Client: This site on tetracycline repressor protein class A is mostly helical, with acidic and basic side chains interspersed among hydrophobic ones. How does a nanobody cover the greasy parts while satisfying the charges?

Target: MPTPPRGRDATAAKPDTAPPGREQTRQRVVDAAIDLLTRGGRDAVTTRAVADAAGLQPPAIYRLFGDKEGLLDAVAEHGFTAFLATKHIDPDPQDPIEDLRNGWDVAVEFGLANPALFTLMYAEPARSDSPAFRTGMEILMGRVGRLAAGGWLRLDEELAAQTIHATARGAVLTWLSLPEDRRDPALFTTLRESMVTAVTQQEPAVRDAGPAGAARALRAVLPEETLLSSGERHLLREWLNRLATES

Starting nanobody: DVQLVESGGGLVQAGGSLRLSCAASGFTISSTNMYWGRQAPGKGREWVSGIFRNGDVTAYASSVKGRFTISRDNAKNTLYLQMNNLKPEDTALYYCVKDNYDGGKLVSSPSDFFYWGQGTQVTVSS

The predicted pose of the binder on its target:
């Protein structure tokens, strides 16, 4: 995942009926669960362990989150949202391929700084429909859409997104699975640049977006056009010359 | 042009400390992943440590973890390696390394993924 989105984060509208004490209690439980997850992985996060750490009885956990999977979803969403709050995301980047690299690096940094959360979000198939996972995919699809609109993609949007996702996820999970003496930091640059090569073309189909760029592209092929008369080609070339310089 | 100028190497007794510096020019050091690599006599190059472009994550080879610390000073555009409790097996030519990609450009070979400096010699006597 190149860049996590700010979809359903803590700034989203809350239910008007939620009491203030319940929200503070919910947050305390989530914080305790994050600590347990970080120390002992998914299996350490049990309803009993979390209740004990938060100073509650197990039925309170059930009422707040439904079940263990609901608690884990809340933990993942909170951790992901907190991470996103520390990152600057450019909604309109000037260099879309460098933006792709940065987003990929941000996703990798999240996983390396938060291995238990990353594993929870991206290594468990059942969590592929979680709110945190969906938010991450929304950010990725936004980036891919901008690349497509600028003519930078070599693959269709869905395959591009899957490839970007797979390489970032694979880089982190592979790194975490290796013994420390076999970890080579060049893994990340190698996979990132392999992904960029596979997903993008270095010269966009239209080098400049907009009317001027389209005019330059069409002008380049105009001498070979045979559907128009010589007079029609001459006039079209004059119009394209004007459009190519008016932007 | 990109330049990486390493300094701070030298001869040191086992158990001692050194701090390596890498003055970078031609790019902003916080815009890319940075690394230290080394090559001991008669051996291949190996990675020592890395710091990611966003600055939150560092990584270390197991042989140096707990003894070496990578850092950078973005205002000075300089990368550092603090080496403590040095051992004779740390004797090597130490290189400052950056990602060798510049927006949009394809490269044809994994050896082109990185730009290596000239290196600074560290010699640890027993």
């Amino acid at each position: 995942m190149p860049t996590p989105p700010r979809g359903r984060d803590a700034t989203a509208a809350k239910p008007d009926t939620a009491p203030p004490g319940r929200e503070q209690t919910r947050q305390r439980v989530v914080d305790a669960a994050i600590d347990l997850l970080t120390r002992g992985g998914r299996d350490a996060v049990t309803t009993r362990a979390v209740a004990d750490a938060a100073g509650l009885q197990p039925p309170a956990i059930y009422r707040l989150f439904g079940d263990k999977e609901g608690l884990l979803d809340a933990v993942a969403e909170h951790g992901f949202t907190a991470f996103l709050a520390t990152k600057h995301i450019d909604p309109d980047p000037q260099d879309p391929i460098e933006d792709l690299r940065n987003g990929w690096d941000v996703a990798v940094e999240f996983g390396l700084a938060n291995p238990a959360l990353f594993t929870l979000m991206y290594a468990e198939p059942a969590r592929s429909d979680s709110p945190a996972f969906r938010t991450g995919m929304e950010i990725l699809m936004g980036r891919v859409g901008r690349l497509a609109a600028g003519g930078w993609l070599r693959l269709d949007e869905e395959l591009a997104a899957q490839t970007i996702h797979a390489t970032a996820r694979g880089a982190v999970l592979t790194w975490l699975s290796l013994p420390e003496d076999r970890r080579d930091p060049a893994l990340f640059t190698t996979l990132r640049e392999s992904m960029v090569t596979a997903v993008t073309q270095q010269e966009p189909a239209v080098r400049d977006a907009g009317p001027a760029g389209a005019a330059r592209a069409l002008r380049a092929v105009l001498p070979e056009e045979t559907l128009l008369s010589s007079g029609e080609r001459h006039l079209l070339r004059e119009w394209l010359n004007r459009l190519a310089t008016e932007s | 042009d990109v330049q990486l100028v390493e300094s701070g190497g030298g001869l040191v007794q086992a158990g001692g400390s050194l701090r390596l510096s890498c003055a970078a020019s031609g790019f902003t050091i916080s815009s890319t992943n940075m690394y230290w690599g080394r090559q001991a006599p008669g051996k291949g190059r190996e990675w020592v440590s890395g710091i990611f472009r966003n600055g939150d994550v560092t990584a270390y080879a197991s042989s140096v973890k707990g003894r070496f610390t990578i850092s950078r000073d973005n205002a000075k555009n300089t990368l550092y390696l603090q080496m403590n409790n040095l051992k004779p097996e740390d004797t090597a030519l130490y290189y400052c390394v950056k990602d060798n990609y510049d927006g949009g450009k394809l490269v044809s070979s994994p050896s082109d993924f990185f730009y290596w400096g000239q290196g600074t010699q560290v010699t640890v006597s027993s």

Consultant: We can follow the replacements, comparing each design with the parent sequence, the best one so far. Every structure, and every judgment that binding rises, falls or holds steady, comes from computation rather than measurement. Numbering is sequential along each chain, without an antibody scheme.

Client: What happens with binder Tyr35 to Trp in CDR1 and Asp102 to Tyr in CDR3?

Consultant: The predicted effect is negative. Tyr35 rests against target Pro185, while Asp102 has no lasting contact. With both replaced, the nanobody cannot be placed reliably. The larger indole may crowd the proline, but either replacement could be responsible.

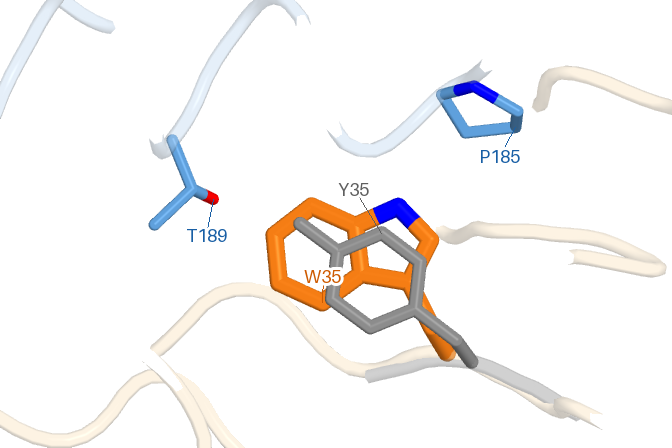
Tyr35 to Trp near target Pro185 and Thr189, with the old side chain gray, the new one orange and target residues blue. Here and below, any dashes link polar atoms that lie close in one sampled model; the text counts only contacts that most of the models share.

Client: And Tyr101 to Lys with Phe113 to Leu, both in CDR3?

Consultant: Predicted affinity increases greatly, making this the parent sequence. Lys101 gives up the tyrosine's contacts with target Thr189 and Glu193, and binder Gly104 loses a backbone hydrogen bond to target Gln202. Leu113 keeps the phenylalanine's contacts with target Thr189 and Thr190 and adds Glu193. Leucine may fit this helix better than a flat ring, although the two contributions cannot be separated.

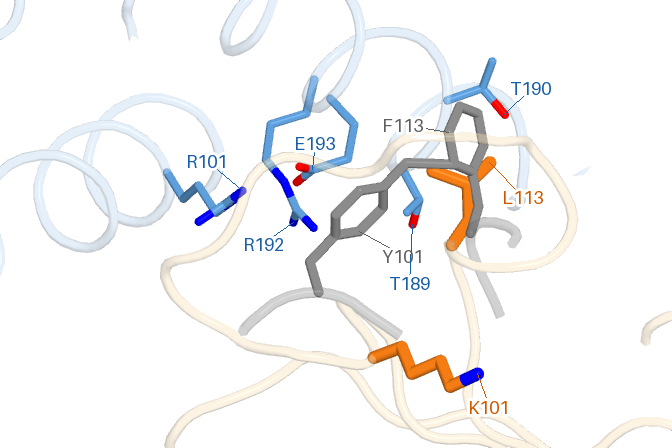
Phe113 to Leu and Tyr101 to Lys, with target Arg101, Thr189, Thr190 and Glu193.

Client: What about Arg53 to Pro in CDR2?

Consultant: That is expected to hurt. Arginine forms salt bridges with target Glu98 and Asp105, whereas proline only grazes target Glu109. Binder Phe52 and Val57 also lose their packing against Glu109. Leaving the acidic patch without its positive partner probably costs more than is gained by removing a like charge near target Arg192.

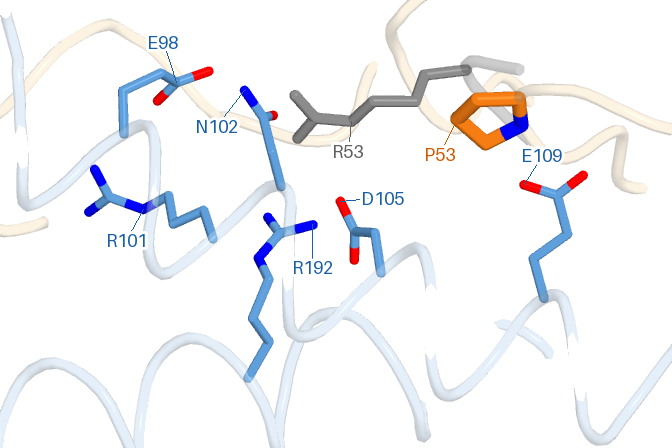
Arg53 to Pro, with target Glu98, Asp105, Glu109 and Arg192.

Client: How do Gly55 to Ala in CDR2 and Leu106 to Tyr in CDR3 fare?

Consultant: They are predicted to destabilize the complex. Ala55 makes a backbone hydrogen bond to target Glu109, which glycine only brushes. Tyr106 retains leucine's packing with target Val196, Gln201 and Gln202 and adds hydrogen bonds along Thr200 to Gln202. Binder Asp99 loses its packing against target Thr189, but overall the contacts do not explain the decline.

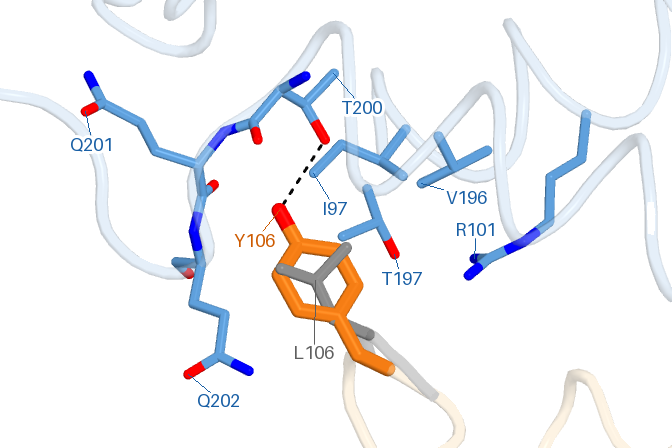
Leu106 to Tyr, with target Val196, Thr200, Gln201 and Gln202.

Client: Suppose Arg53 to Lys comes with Gly103 to Thr and Phe114 to Thr in CDR3?

Consultant: Predicted affinity decreases. Lys53 keeps the salt bridge to target Glu98 and hydrogen-bonds to target Asn102, but loses Asp105. Position 103 has no steady partner either way, and Thr114 retains target Ala186 while losing Thr189. The nanobody shifts, giving up contacts with target Leu112, Glu180 and Phe188. Arginine's broad guanidinium may span the acids better, though all three replacements remain suspects.

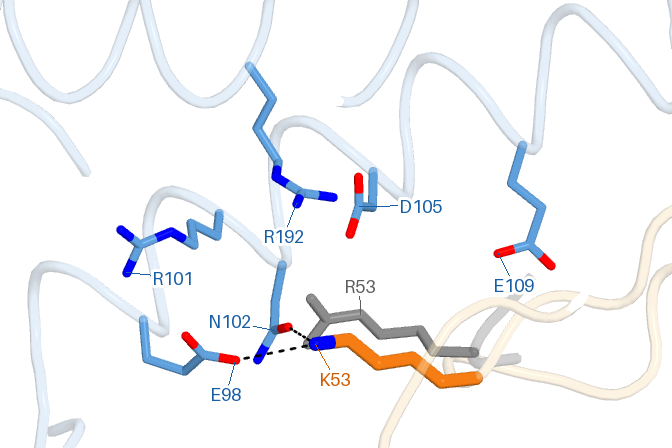
Arg53 to Lys, with target Glu98, Asn102 and Asp105.

Client: What does Lys105 to Asn do in CDR3?

Consultant: Predicted affinity is essentially unchanged, and the parent sequence stays. The lysine's backbone hydrogen bond to target Arg101 gives way to glancing contacts with target Thr197 and Gln202, while binder Tyr35 gains a hydrogen bond to target Thr189. The positive charge here appears dispensable.

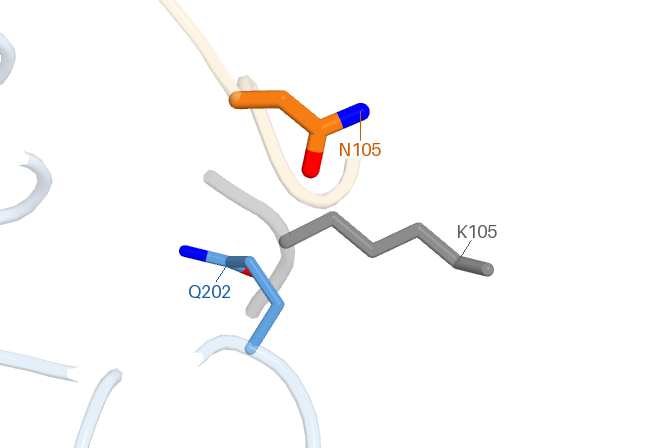
Lys105 to Asn near target Gln202, with the old binder overlaid on the new pose.

Client: And Asp99 to Glu with Phe114 to Asp, also in CDR3?

Consultant: The predicted effect is strongly negative. In the parent sequence, Asp99 hydrogen-bonds to target Thr189 and forms a salt bridge with target Arg192, while Phe114 covers target Ala186 and Thr189. The new design has no dependable binding position. Glutamate preserves the charge at 99, so replacing a hydrophobic ring with a carboxylate at 114 seems the likelier problem.

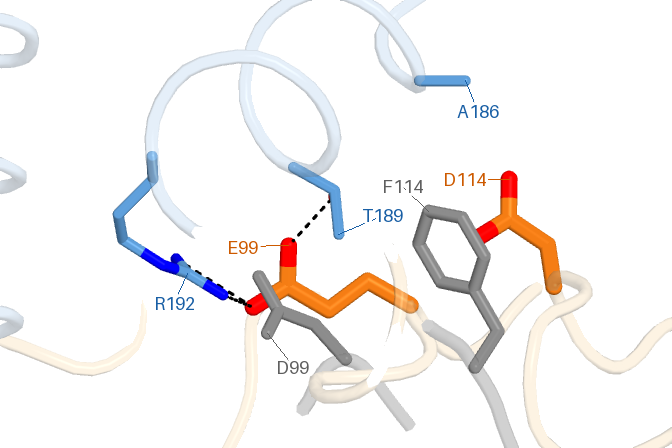
Asp99 to Glu and Phe114 to Asp, with target Ala186, Thr189 and Arg192.

Client: How about Val57 to Ile in CDR2 with Gly103 to Ser?

Consultant: This pair is expected to hurt. Ile57 still meets target Glu109 and Leu112 but loses Ala113, and Ser103 makes only a faint new contact with target Arg101. Binder Arg53 loses its salt bridges to target Glu98 and Asp105, although binder Lys101 picks up Glu98. Either replacement might disturb the fit against the acidic patch.

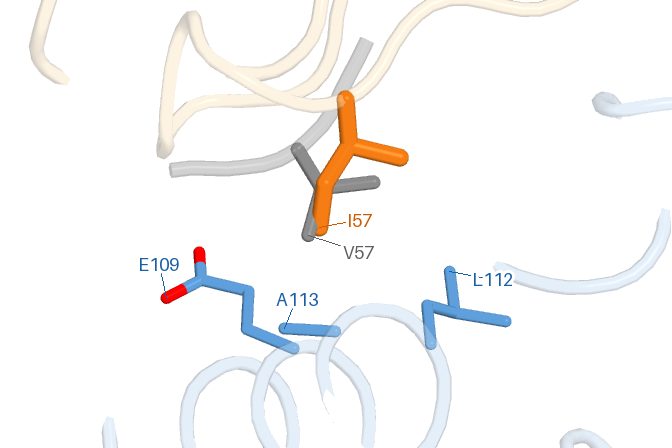
Val57 to Ile, with target Glu109, Leu112 and Ala113.

Client: What of Ser31 to Arg in CDR1 and Phe52 to Leu in CDR2?

Consultant: Predicted affinity decreases sharply, and no trustworthy arrangement of the complex emerges. Ser31 has no stable partner, whereas Phe52 lies against target Val108, Glu109, Leu112 and Phe188. Leucine may be too small for this largely hydrophobic patch, though the added arginine could also contribute.

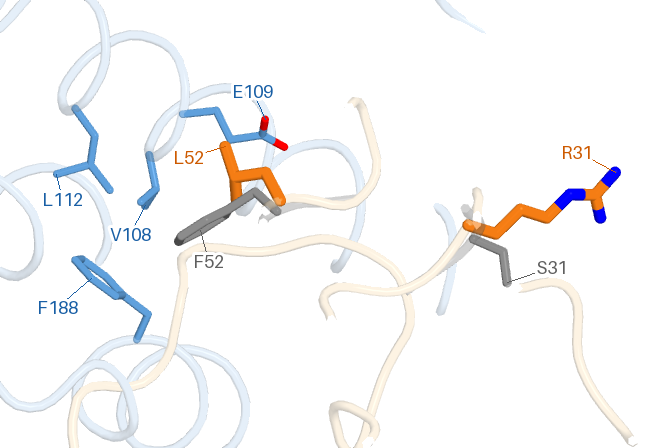
Phe52 to Leu and Ser31 to Arg, overlaid on the parent pose with target Val108, Glu109, Leu112 and Phe188.

Client: And Tyr35 to Phe, Ala59 to Gly in CDR2, and Leu106 to Val together?

Consultant: They are predicted to destabilize the complex severely, leaving its geometry uncertain. Each trims a contacting side chain: Tyr35 against target Pro185, Ala59 lightly against target Trp175, and Leu106 against target Val196, Gln201 and Gln202. Small losses may add up, but none is isolated.

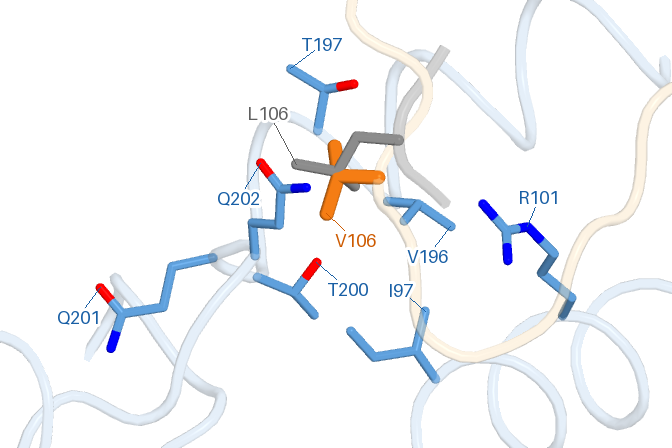
Leu106 to Val, with target Val196, Gln201 and Gln202.

Client: What does Tyr35 to Glu do alone?

Consultant: It is expected to hurt badly. The ring that covers target Pro185 is gone, and the nanobody finds no convincing placement. A carboxylate is a poor partner for proline's hydrocarbon face. Since the designs with Trp and Phe also fare worse, tyrosine's size and hydroxyl may both matter, though those carry other replacements.

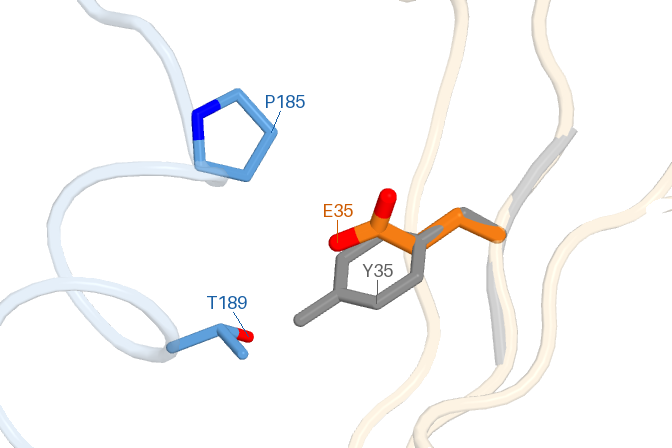
Tyr35 to Glu, overlaid on the parent pose with target Pro185 and Thr189.

Client: And Asp102 to Val alone?

Consultant: The predicted effect is positive, and this design becomes the parent sequence. Where aspartate has no steady contact, Val102 nestles against target Glu193 and hydrogen-bonds to it through the backbone. Binder Lys101 gains a salt bridge with target Glu98, and binder Arg53 no longer sits close to target Arg192. A small neutral side chain plausibly lets the loop approach an acid that would repel aspartate.

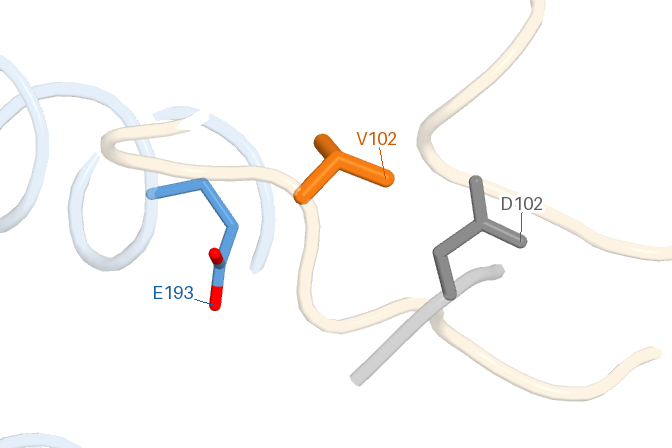
Asp102 to Val near target Glu193, with the old binder overlaid on the new pose.

Client: What about Thr32 to Tyr in CDR1, with Phe52 to Trp and Asp99 to Glu?

Consultant: Predicted affinity increases, so all three enter the parent sequence. Position 32 makes no lasting contact before or after. Trp52 keeps target Glu109, Leu112 and Phe188 and extends to Pro185, while framework Trp47 gains target Trp175. Glu99 preserves aspartate's links to target Thr189 and Arg192, which supports suspecting Asp114 earlier. The indole's wider coverage is a plausible cause of the gain, but it is not isolated.

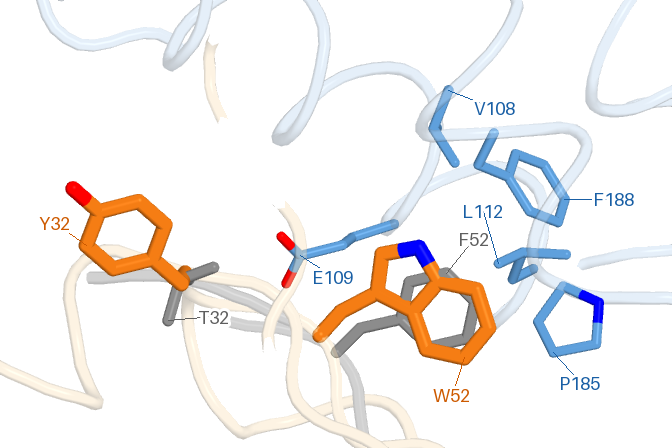
Phe52 to Trp and Thr32 to Tyr, with target Glu109, Leu112, Pro185 and Phe188.

Client: How does Gly104 to Thr fare in CDR3?

Consultant: It is predicted to destabilize the complex. Glycine's backbone hydrogen bond to target Thr197 passes to binder Gly103, while Thr104 meets target Thr200, Gln201 and Gln202, hydrogen-bonding to Gln202. Binder Ala59 loses target Trp175. These contacts offer no clear explanation; the loop may need glycine's flexibility.

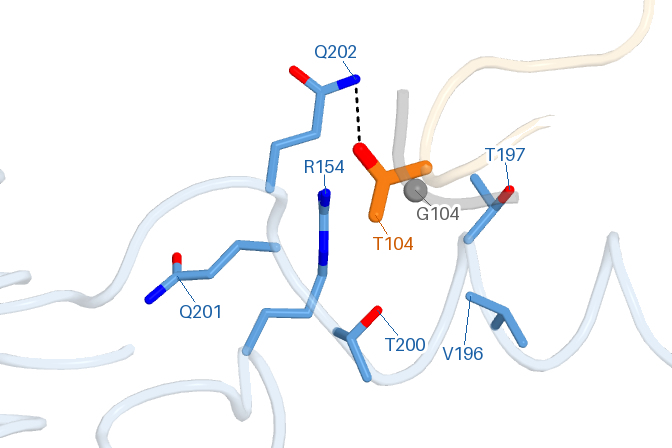
Gly104 to Thr, with target Thr197, Thr200, Gln201 and Gln202.

Client: Which design is best overall?

Consultant: The one carrying Thr32 to Tyr, Phe52 to Trp, Asp99 to Glu, Tyr101 to Lys, Asp102 to Val and Phe113 to Leu. Its modelled interface is confident, and its predicted binding is far better than at the start.

Final nanobody: DVQLVESGGGLVQAGGSLRLSCAASGFTISSYNMYWGRQAPGKGREWVSGIWRNGDVTAYASSVKGRFTISRDNAKNTLYLQMNNLKPEDTALYYCVKENKVGGKLVSSPSDLFYWGQGTQVTVSS

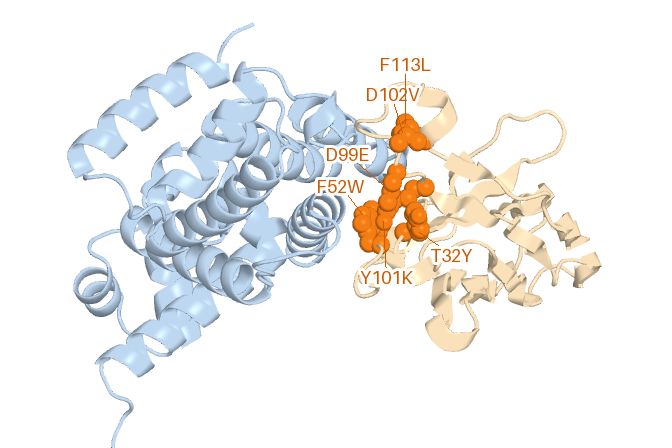
The final complex, with the target pale blue, the binder pale orange and side chains that differ from the start as orange spheres.

Client: So what does this target want from a binder?

Consultant: The predictions favor aromatics over its hydrophobic surface: binder Tyr35 against target Pro185, Trp52 across target Leu112, Pro185 and Phe188, and Trp47 beside target Trp175. They favor complementary charges, with binder Arg53 spanning target Glu98 and Asp105, binder Lys101 near Glu98, and an acid at binder 99 facing target Arg192. Along the helical stretch from target Ala186 to Glu193, they favor nonpolar binder Val102, Leu113 and Phe114, with glycines kept at binder 103 and 104.

They argue against acids at binder 35, 102 and probably 114, against losing the arginine at 53, and tentatively against a smaller side chain at 52. Extra hydrogen bonds near target Gln202 do not by themselves bring better predicted binding.